Biochemist: The target is an Actinomycetes DUF3168 domain-containing protein: MTDRFDTVLADLVRELREAGIGRVDWDPSRLIAPCAVVTLTELEPGTLDGDLTATWETVLIAPDLSRTASIRQLASLLGAALTVIDTDDRIRASSVSLPSSGQHRLPALIITHTTPVKGT

The starting antibody Fv is: VH: QVQLKESGPGLVAPSQSLSITCTVSGFSLTSYGVHWVRQPPGKGLEWLGIIRYIGIIEYDSALMSRLSISKDNSKSQVFLKMNSLQSTDTAMYYCASGYFLRYLPMDYWGQGTLVTVSA VL: DVLMTQTPLSLPVSLGDQASISCRSSQILLALKGKAYLEWYLQKPGQSPKLLIYKTSNRASGVPDRFSGSGSGTDFTLKISGVEAEDLGVYYCFQSQIAPDTFGGGTQLEIK

Folding the sequences together gives this model.
């Protein structure tokens, strides 16, 4: 079940939306929290047959609310994301800025995970 | 070949703003993130932040109220801005290729630009 | 924030000696799979830093076999077997496992 990385990216975005994250994209320019961003971060040789291993970052971003409300938003986003993503690397709690929000810092969880992809 | 080059103001007065430009060549800002790192004279390295290739930014927690990072992909430029400068902001400022897409040759640093905050 | 403490602060060696540099994190750098996102950099006098080791133990391209990294949890080590003159400078560890990313304070490797 190995596809090109652009197909895998599209499937990740679609599946995250189907899991209940209402705003998911690979281009964050028009996203508003709560949302998820899926980005490709590495491609490395996977196997002898020329498959690659893609490393993804899926960034879950909550609106800047009360501490308790923001934590609940992140927990809800994480629960939805984990129905799609098999976590095999790291999850980081961070504070990020979206392009659409200028310099406003938003609470985030950054999930690093991998999938096999086709080299061609 | 990959190159990064910082360009900054040299000398800046306290309380003013710092603007530094990192110009990159040999790779696309649509494919690589860029870190900012500084080093006060005679001291260690201090990570300031990263702009990911997709445009998501992280900052050092201690400085984030005074920092902003941005980029212009078409000009191959990344920008660092820091407000309310103090003498403790005197440092060599570096840009370096980000850790996204690190599978490619990834250890490229600019030569740095010295910024001195003095009256 | 994760504080990265390096020891020793200064490490005098003779050429050909083994050198060992420690980096200890204030929080466990827990790797779910593989090894922690911990890097080692060398900065020679008047130069920009150079990546030596990434993900705890992987040598960057062009880095000699005499450099090796190891560790887990809170304790990480860079070893240099057979120190050469070109190895002199300041070594920094760097972690990106737990945001925000942080450098260690540095260890100066110098000739006795």
């Amino acid at each position: 079940m190995t596809d090109r990385f652009d197909t895998v990216l599209a499937d990740l975005v679609r599946e995250l939306r189907e899991a209940g994250i209402g705003r998911v994209d690979w281009d964050p320019s028009r996203l508003i929290a709560p949302c998820a961003v899926v980005t490709l971060t590495e491609l490395e040789p996977g196997t002898l047959d020329g498959d690659l291993t893609a490393t993804w970052e899926t960034v879950l971003i909550a609106p800047d609310l009360s501490r308790t409300a923001s934590i609940r938003q992140l927990a809800s986003l994480l629960g939805a994301a984990l129905t799609v993503i098999d976590t095999d690397d790291r999850i980081r709690a961070s504070s990020v800025s979206l392009p659409s929000s200028g310099q406003h810092r938003l609470p985030a969880l950054i999930i690093t995970h991998t999938t096999p992809v086709k080299g061609t | 070949q990959v190159q990064l080059k910082e360009s900054g103001p040299g000398l800046v007065a306290p309380s003013q703003s710092l603007s530094i430009t990192c110009t990159v060549s040999g790779f696309s800002l649509t494919s690589y993130g860029v870190h900012w790192v500084r080093q006060p004279p005679g001291k260690g390295l201090e990570w300031l932040g990263i702009i990911r290739y997709i445009g998501i930014i992280e900052y050092d927690s201690a400085l984030m109220s005074r920092l902003s990072i941005s980029k212009d992909n078409s000009k191959s430029q990344v920008f660092l801005k820091m407000n309310s400068l103090q003498s403790t902001d005197t440092a060599m400022y570096y840009c370096a290729s980000g850790y996204f897409l690190r599978y490619l040759p990834m250890d490229y640093w600019g030569q740095g630009t010295l910024v001195t905050v003095s009256a | 924030d994760v504080l990265m403490t390096q020891t020793p602060l200064s490490l005098p060696v003779s050429l050909g000696d083994q050198a060992s540099i420690s980096c200890r994190s204030s929080q466990i750098l827990l790797a779910l799979k593989g090894k922690a996102y911990l890097e080692w950099y060398l900065q020679k006098p008047g130069q920009s830093p150079k990546l030596l080791i990434y993900k705890t133990s992987n040598r960057a391209s062009g880095v000699p076999d005499r450099f090796s990294g190891s560790g887990s949890g809170t304790d990480f080590t860079l070893k240099i077997s057979g120190v050469e003159a070109e190895d002199l400078g300041v070594y920094y560890c760097f972690q990106s496992q737990i945001a925000p990313d942080t450098f260690g304070g540095g260890t100066q490797l110098e000739i006795k």

Where do they meet?

Structural biologist: On the target's strands and neighbouring loops. Heavy CDR-H2 covers a hydrophobic patch around target Pro28 and Val37, the light chain meets target Asp89 and Arg90, and both chains form salt bridges with target Arg92. All structures and binding effects here are computed predictions, not measurements. Numbering is sequential along each chain, and antibody residues are marked heavy or light.

Biochemist: What does heavy Y103R do?

Structural biologist: Predicted affinity falls. This CDR-H3 tyrosine only grazes target Glu42, while the arginine sits near target Arg92, probably repelling it. Light Lys33 gains a salt bridge to target Asp88, but light Tyr37 loses target Asp89. The starting design remains the baseline.

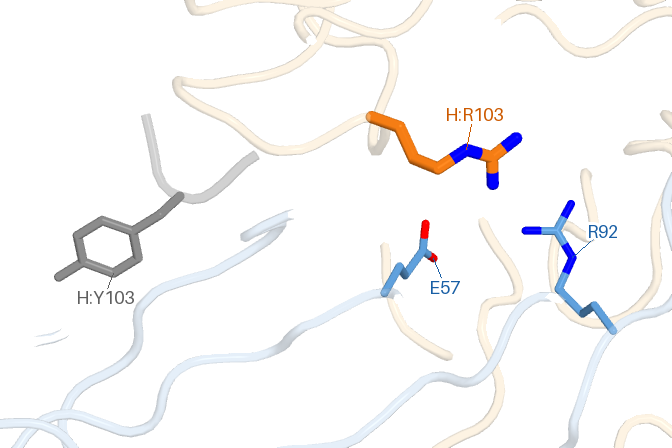
Heavy Y103R near target Glu57 and Arg92, with the old side chain gray, the new one orange and target residues blue. Dashes in these pictures mark polar contacts in a single prediction; the discussion ignores those that don't recur across predictions.

Biochemist: And heavy E58H + R102N?

Structural biologist: Predicted affinity is far lower, with no reliable pose. In the baseline, heavy Glu58 in CDR-H2 pairs with target Arg92 and hydrogen-bonds to Ser94, while heavy Arg102 in CDR-H3 just brushes the target. Losing the acid is the likelier cause, though neither mutation is tested alone.

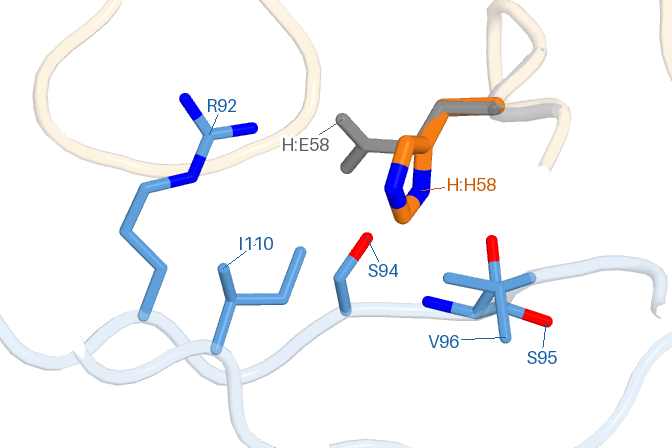
Heavy E58H, overlaid on the baseline pose, near target Arg92 and Ser94.

Biochemist: What about heavy I57W + light D101E?

Structural biologist: It is a much poorer predicted binder, and its placement is uncertain. Heavy Ile57 normally makes a backbone hydrogen bond with target Ser97, and light Asp101 in CDR-L3 pairs with target Arg92. A bulky tryptophan could disturb the former, or a longer acid the latter.

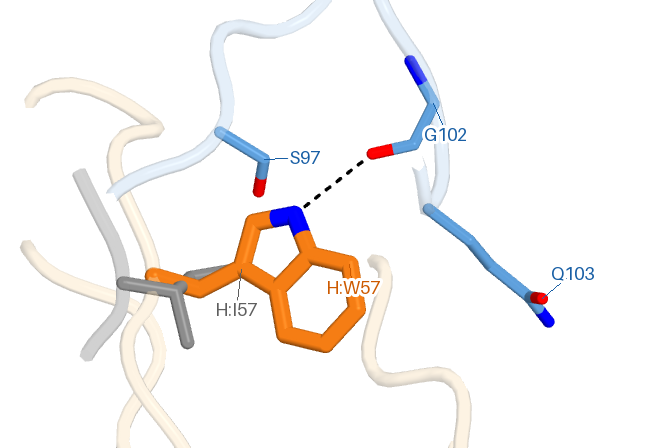
Heavy I57W beside target Ser97, Gly102 and Gln103.

Biochemist: How does heavy Y99A fare?

Structural biologist: Predicted affinity rises, making this variant the baseline. Neither tyrosine nor alanine at this CDR-H3 position steadily touches the target, so contacts don't explain it. The smaller side chain may let the loop settle differently.

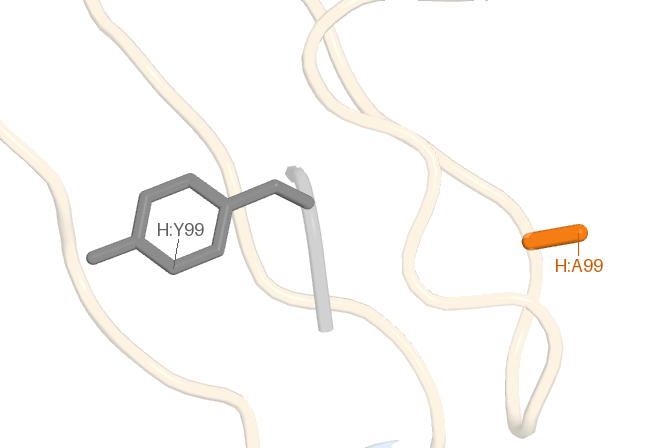
Heavy Y99A, with no target residue close enough to draw.

Biochemist: What happens with light K55E?

Structural biologist: It is predicted to weaken binding sharply, and no dependable pose emerges. The CDR-L2 lysine forms a salt bridge with target Glu42. Glutamate would instead face that acid and nearby Glu44, so repulsion is plausible.

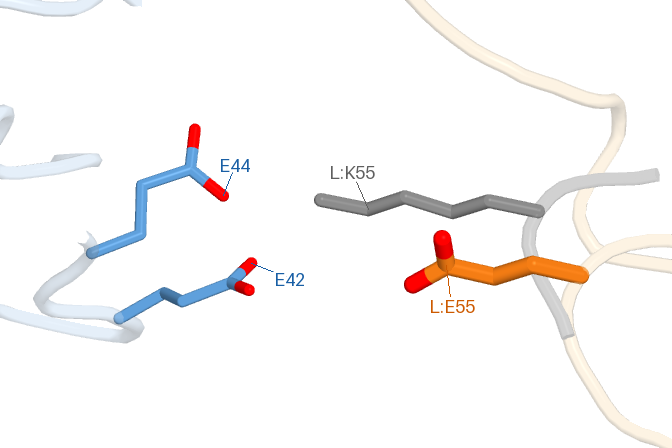
Light K55E near target Glu42 and Glu44.

Biochemist: And heavy I54L?

Structural biologist: Predicted affinity drops steeply. The CDR-H2 isoleucine rests against target Pro28 and Thr39, whereas leucine yields no trustworthy pose. They are equally large and similarly hydrophobic, which suggests that side-chain shape matters here.

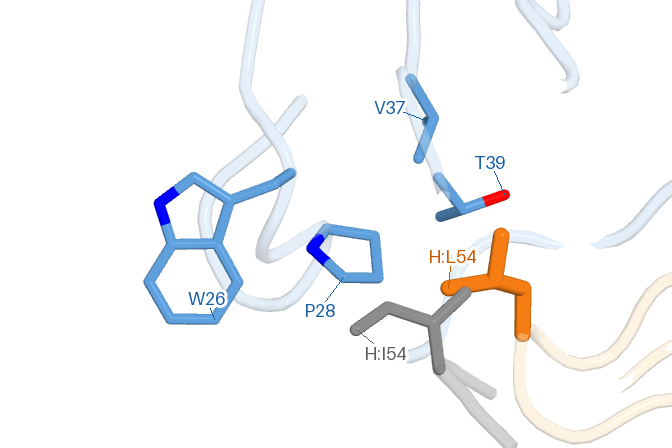
Heavy I54L among target Trp26, Pro28, Val37 and Thr39.

Biochemist: What about heavy R52M + I54L?

Structural biologist: This variant is far inferior by the score, again without a settled pose. Methionine would relieve heavy Arg52's closeness to target Arg92 but forfeit its salt bridge with target Glu57. Since I54L alone does comparable damage, we learn only that R52M doesn't rescue it.

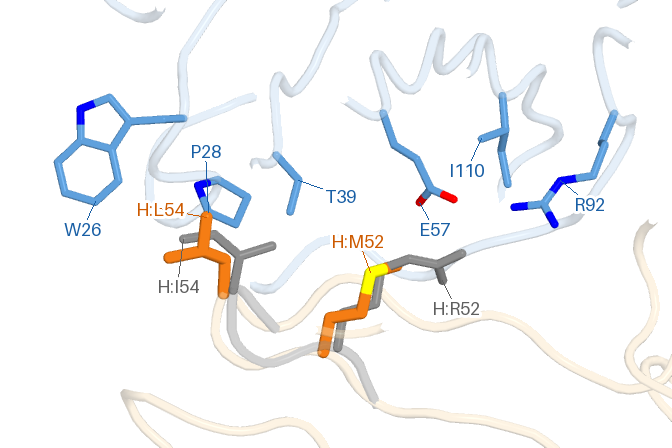
Heavy I54L + R52M near target Pro28, Thr39, Glu57 and Arg92.

Biochemist: What does heavy Y53D do?

Structural biologist: Predicted affinity is much lower, and the complex is poorly defined. This CDR-H2 tyrosine hydrogen-bonds to the backbone of target Leu40. A short, charged aspartate probably can't reproduce that reach.

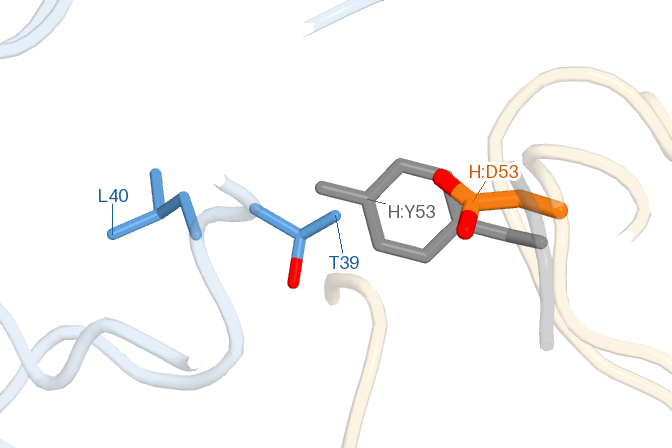
Heavy Y53D beside target Thr39 and Leu40.

Biochemist: And heavy Y59L + Y103L?

Structural biologist: This is a far better predicted binder and becomes the baseline, keeping Y99A. Heavy position 59 in CDR-H2 gives up its packing against target Arg105, and heavy 103 trades packing against target Glu42 for a faint touch on Glu57. Meanwhile heavy Tyr53, Leu101 and Arg102 settle against target Thr39, Thr41 and Glu42, respectively. Smaller, uncharged side chains may let these neighbours seat better, but neither mutation can be credited separately.

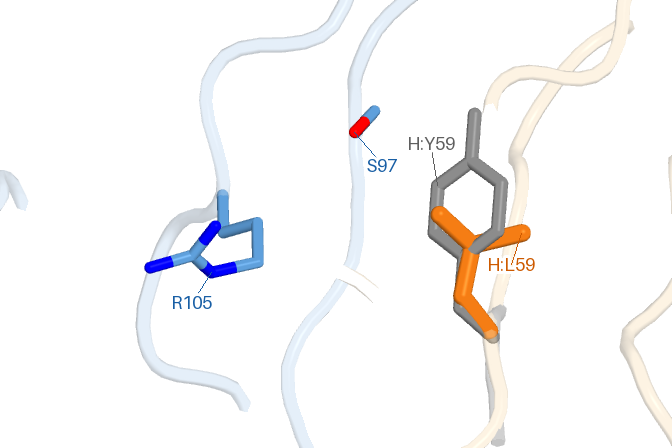
Heavy Y59L near target Ser97 and Arg105.

Biochemist: How does light L32G + Y37S fare?

Structural biologist: Predicted affinity falls heavily, leaving no credible pose. Both original CDR-L1 residues lie against target Asp89, and light Tyr37 also hydrogen-bonds to it and packs against Arg90. Glycine and serine are presumably too small to cover that surface.

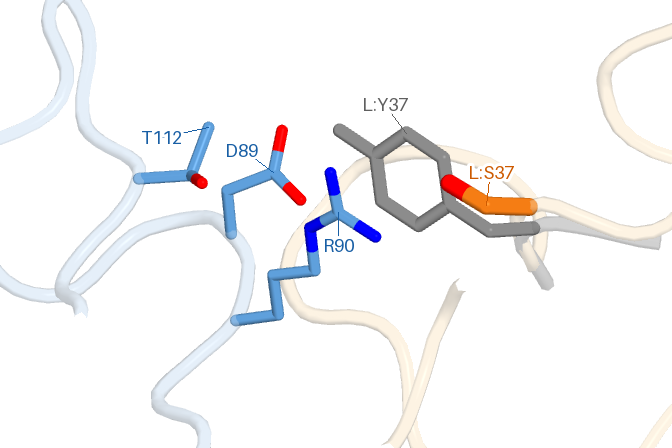
Light Y37S, overlaid on the baseline pose, near target Asp89, Arg90 and Thr112.

Biochemist: What about heavy Y53N + light A99Q?

Structural biologist: The pair is predicted to weaken binding greatly, and the docking is uncertain. Asparagine may not reach heavy Tyr53's partners, target Thr39 and Leu40. Glutamine could also crowd the spot where light Ala99, in CDR-L3, meets target Ser94.

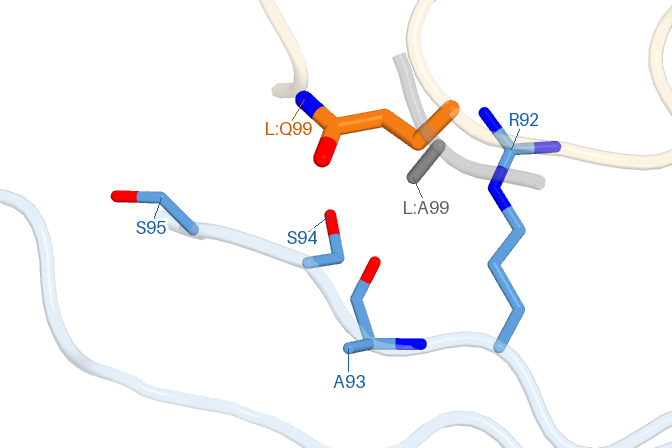
Light A99Q beside target Arg92, Ala93, Ser94 and Ser95.

Biochemist: And heavy I54F + I56F?

Structural biologist: Predicted affinity is far lower. Heavy Phe54 exchanges target Trp26 for Thr39, and heavy Phe56 spreads beyond target Val37 and Val96 onto Pro28, Val59, Ile61 and Leu98. Yet heavy Tyr53 and Ile57 lose their hydrogen bonds to the target backbone. The rings seem to displace CDR-H2, and neither the wider packing nor new CDR-H3 backbone bonds compensate.

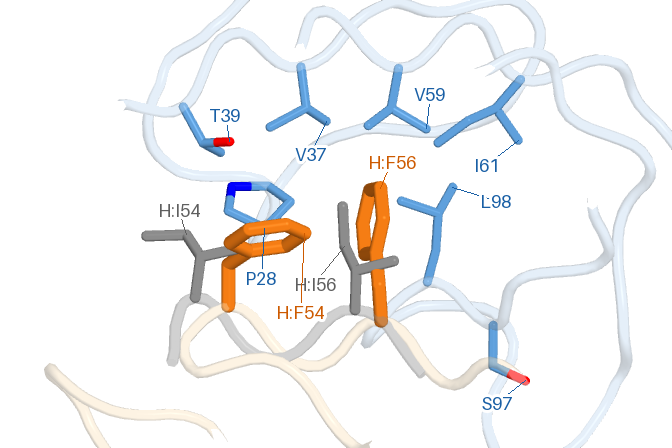
Heavy I54F + I56F near target Pro28, Val37, Val59, Ile61 and Leu98.

Biochemist: What happens with heavy Y53H + light Y37F?

Structural biologist: It is a much poorer predicted binder. Heavy His53 merely skims target Thr39 and Leu40, without the hydrogen bond. Light Phe37 still lies against target Arg90 but, lacking a hydroxyl, loses Asp89. Light Ser96 also drops a hydrogen bond to target Arg90. Either tyrosine's loss could be responsible.

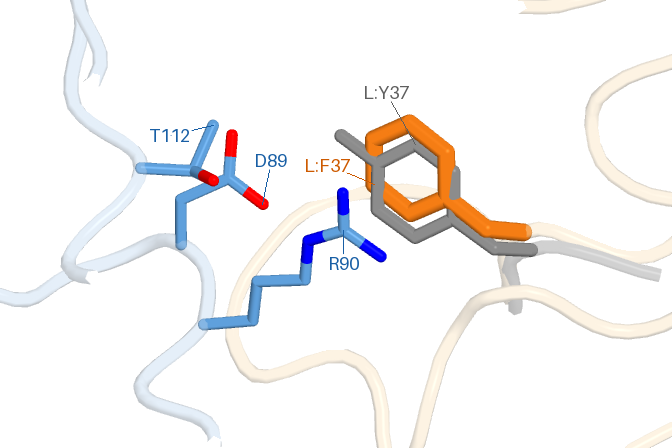
Light Y37F near target Asp89, Arg90 and Thr112.

Biochemist: What about heavy I54T + light I98T?

Structural biologist: Predicted affinity falls a long way. Heavy Thr54 keeps target Pro28 but swaps Trp26 for Thr39, while light position 98 in CDR-L3 loses a marginal contact with target Arg92. Threonine branches like isoleucine but may be too small and polar for the patch under heavy 54, although the light mutation could contribute.

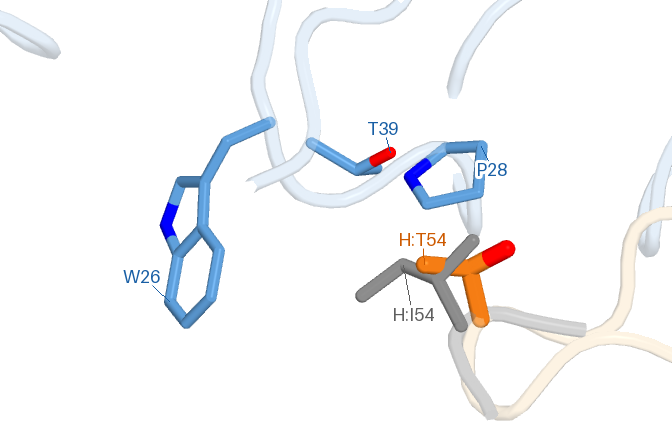
Heavy I54T beside target Trp26, Pro28 and Thr39.

Biochemist: And heavy Y53T + I56V?

Structural biologist: That variant is markedly inferior by the score. Heavy Thr53 no longer holds target Thr39 or Leu40, and heavy Val56 keeps target Val96 but loses Val37. Both side chains appear too short, though their effects can't be separated.

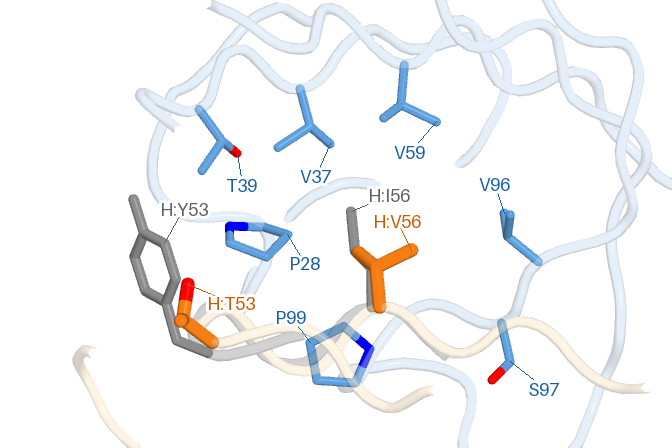
Heavy Y53T + I56V near target Val37, Thr39 and Val96.

Biochemist: Which design comes out best overall?

Structural biologist: Heavy Y59L + Y99A + Y103L, a far better predicted binder than the start, with a confidently modelled interface: VH: QVQLKESGPGLVAPSQSLSITCTVSGFSLTSYGVHWVRQPPGKGLEWLGIIRYIGIIELDSALMSRLSISKDNSKSQVFLKMNSLQSTDTAMYYCASGAFLRLLPMDYWGQGTLVTVSA VL: DVLMTQTPLSLPVSLGDQASISCRSSQILLALKGKAYLEWYLQKPGQSPKLLIYKTSNRASGVPDRFSGSGSGTDFTLKISGVEAEDLGVYYCFQSQIAPDTFGGGTQLEIK

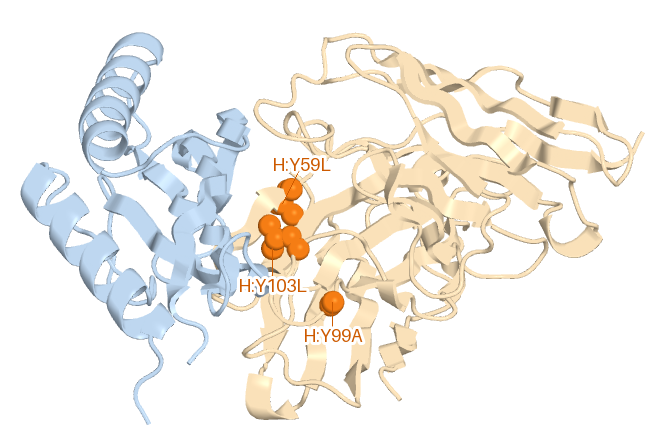
The final complex, with the target pale blue, the binder pale orange and the changed side chains as orange spheres.

Biochemist: So what does this target want from a binder?

Structural biologist: The predictions favor a closely fitted CDR-H2: tyrosine at heavy 53 reaching the target's Leu40 backbone, isoleucines at heavy 54 and 56 on the hydrophobic patch, and heavy Ile57 backbone-paired with target Ser97. They favor acids at heavy 58 and light 101 for target Arg92, heavy Arg52 for target Glu57, and positive charge near target Glu42, where heavy Arg102 forms the final design's salt bridge. Light Leu32 and Tyr37 cover target Asp89. Much of this rests on paired mutations, so individual requirements are tentative.

The predicted gains come from trimming tyrosines outside those anchors, to alanine at heavy 99 and leucines at heavy 59 and 103. Avoid arginine at heavy 103, an acid at light 55, shorter residues at heavy 53, and reshaping heavy 54, where even leucine is predicted to weaken binding sharply.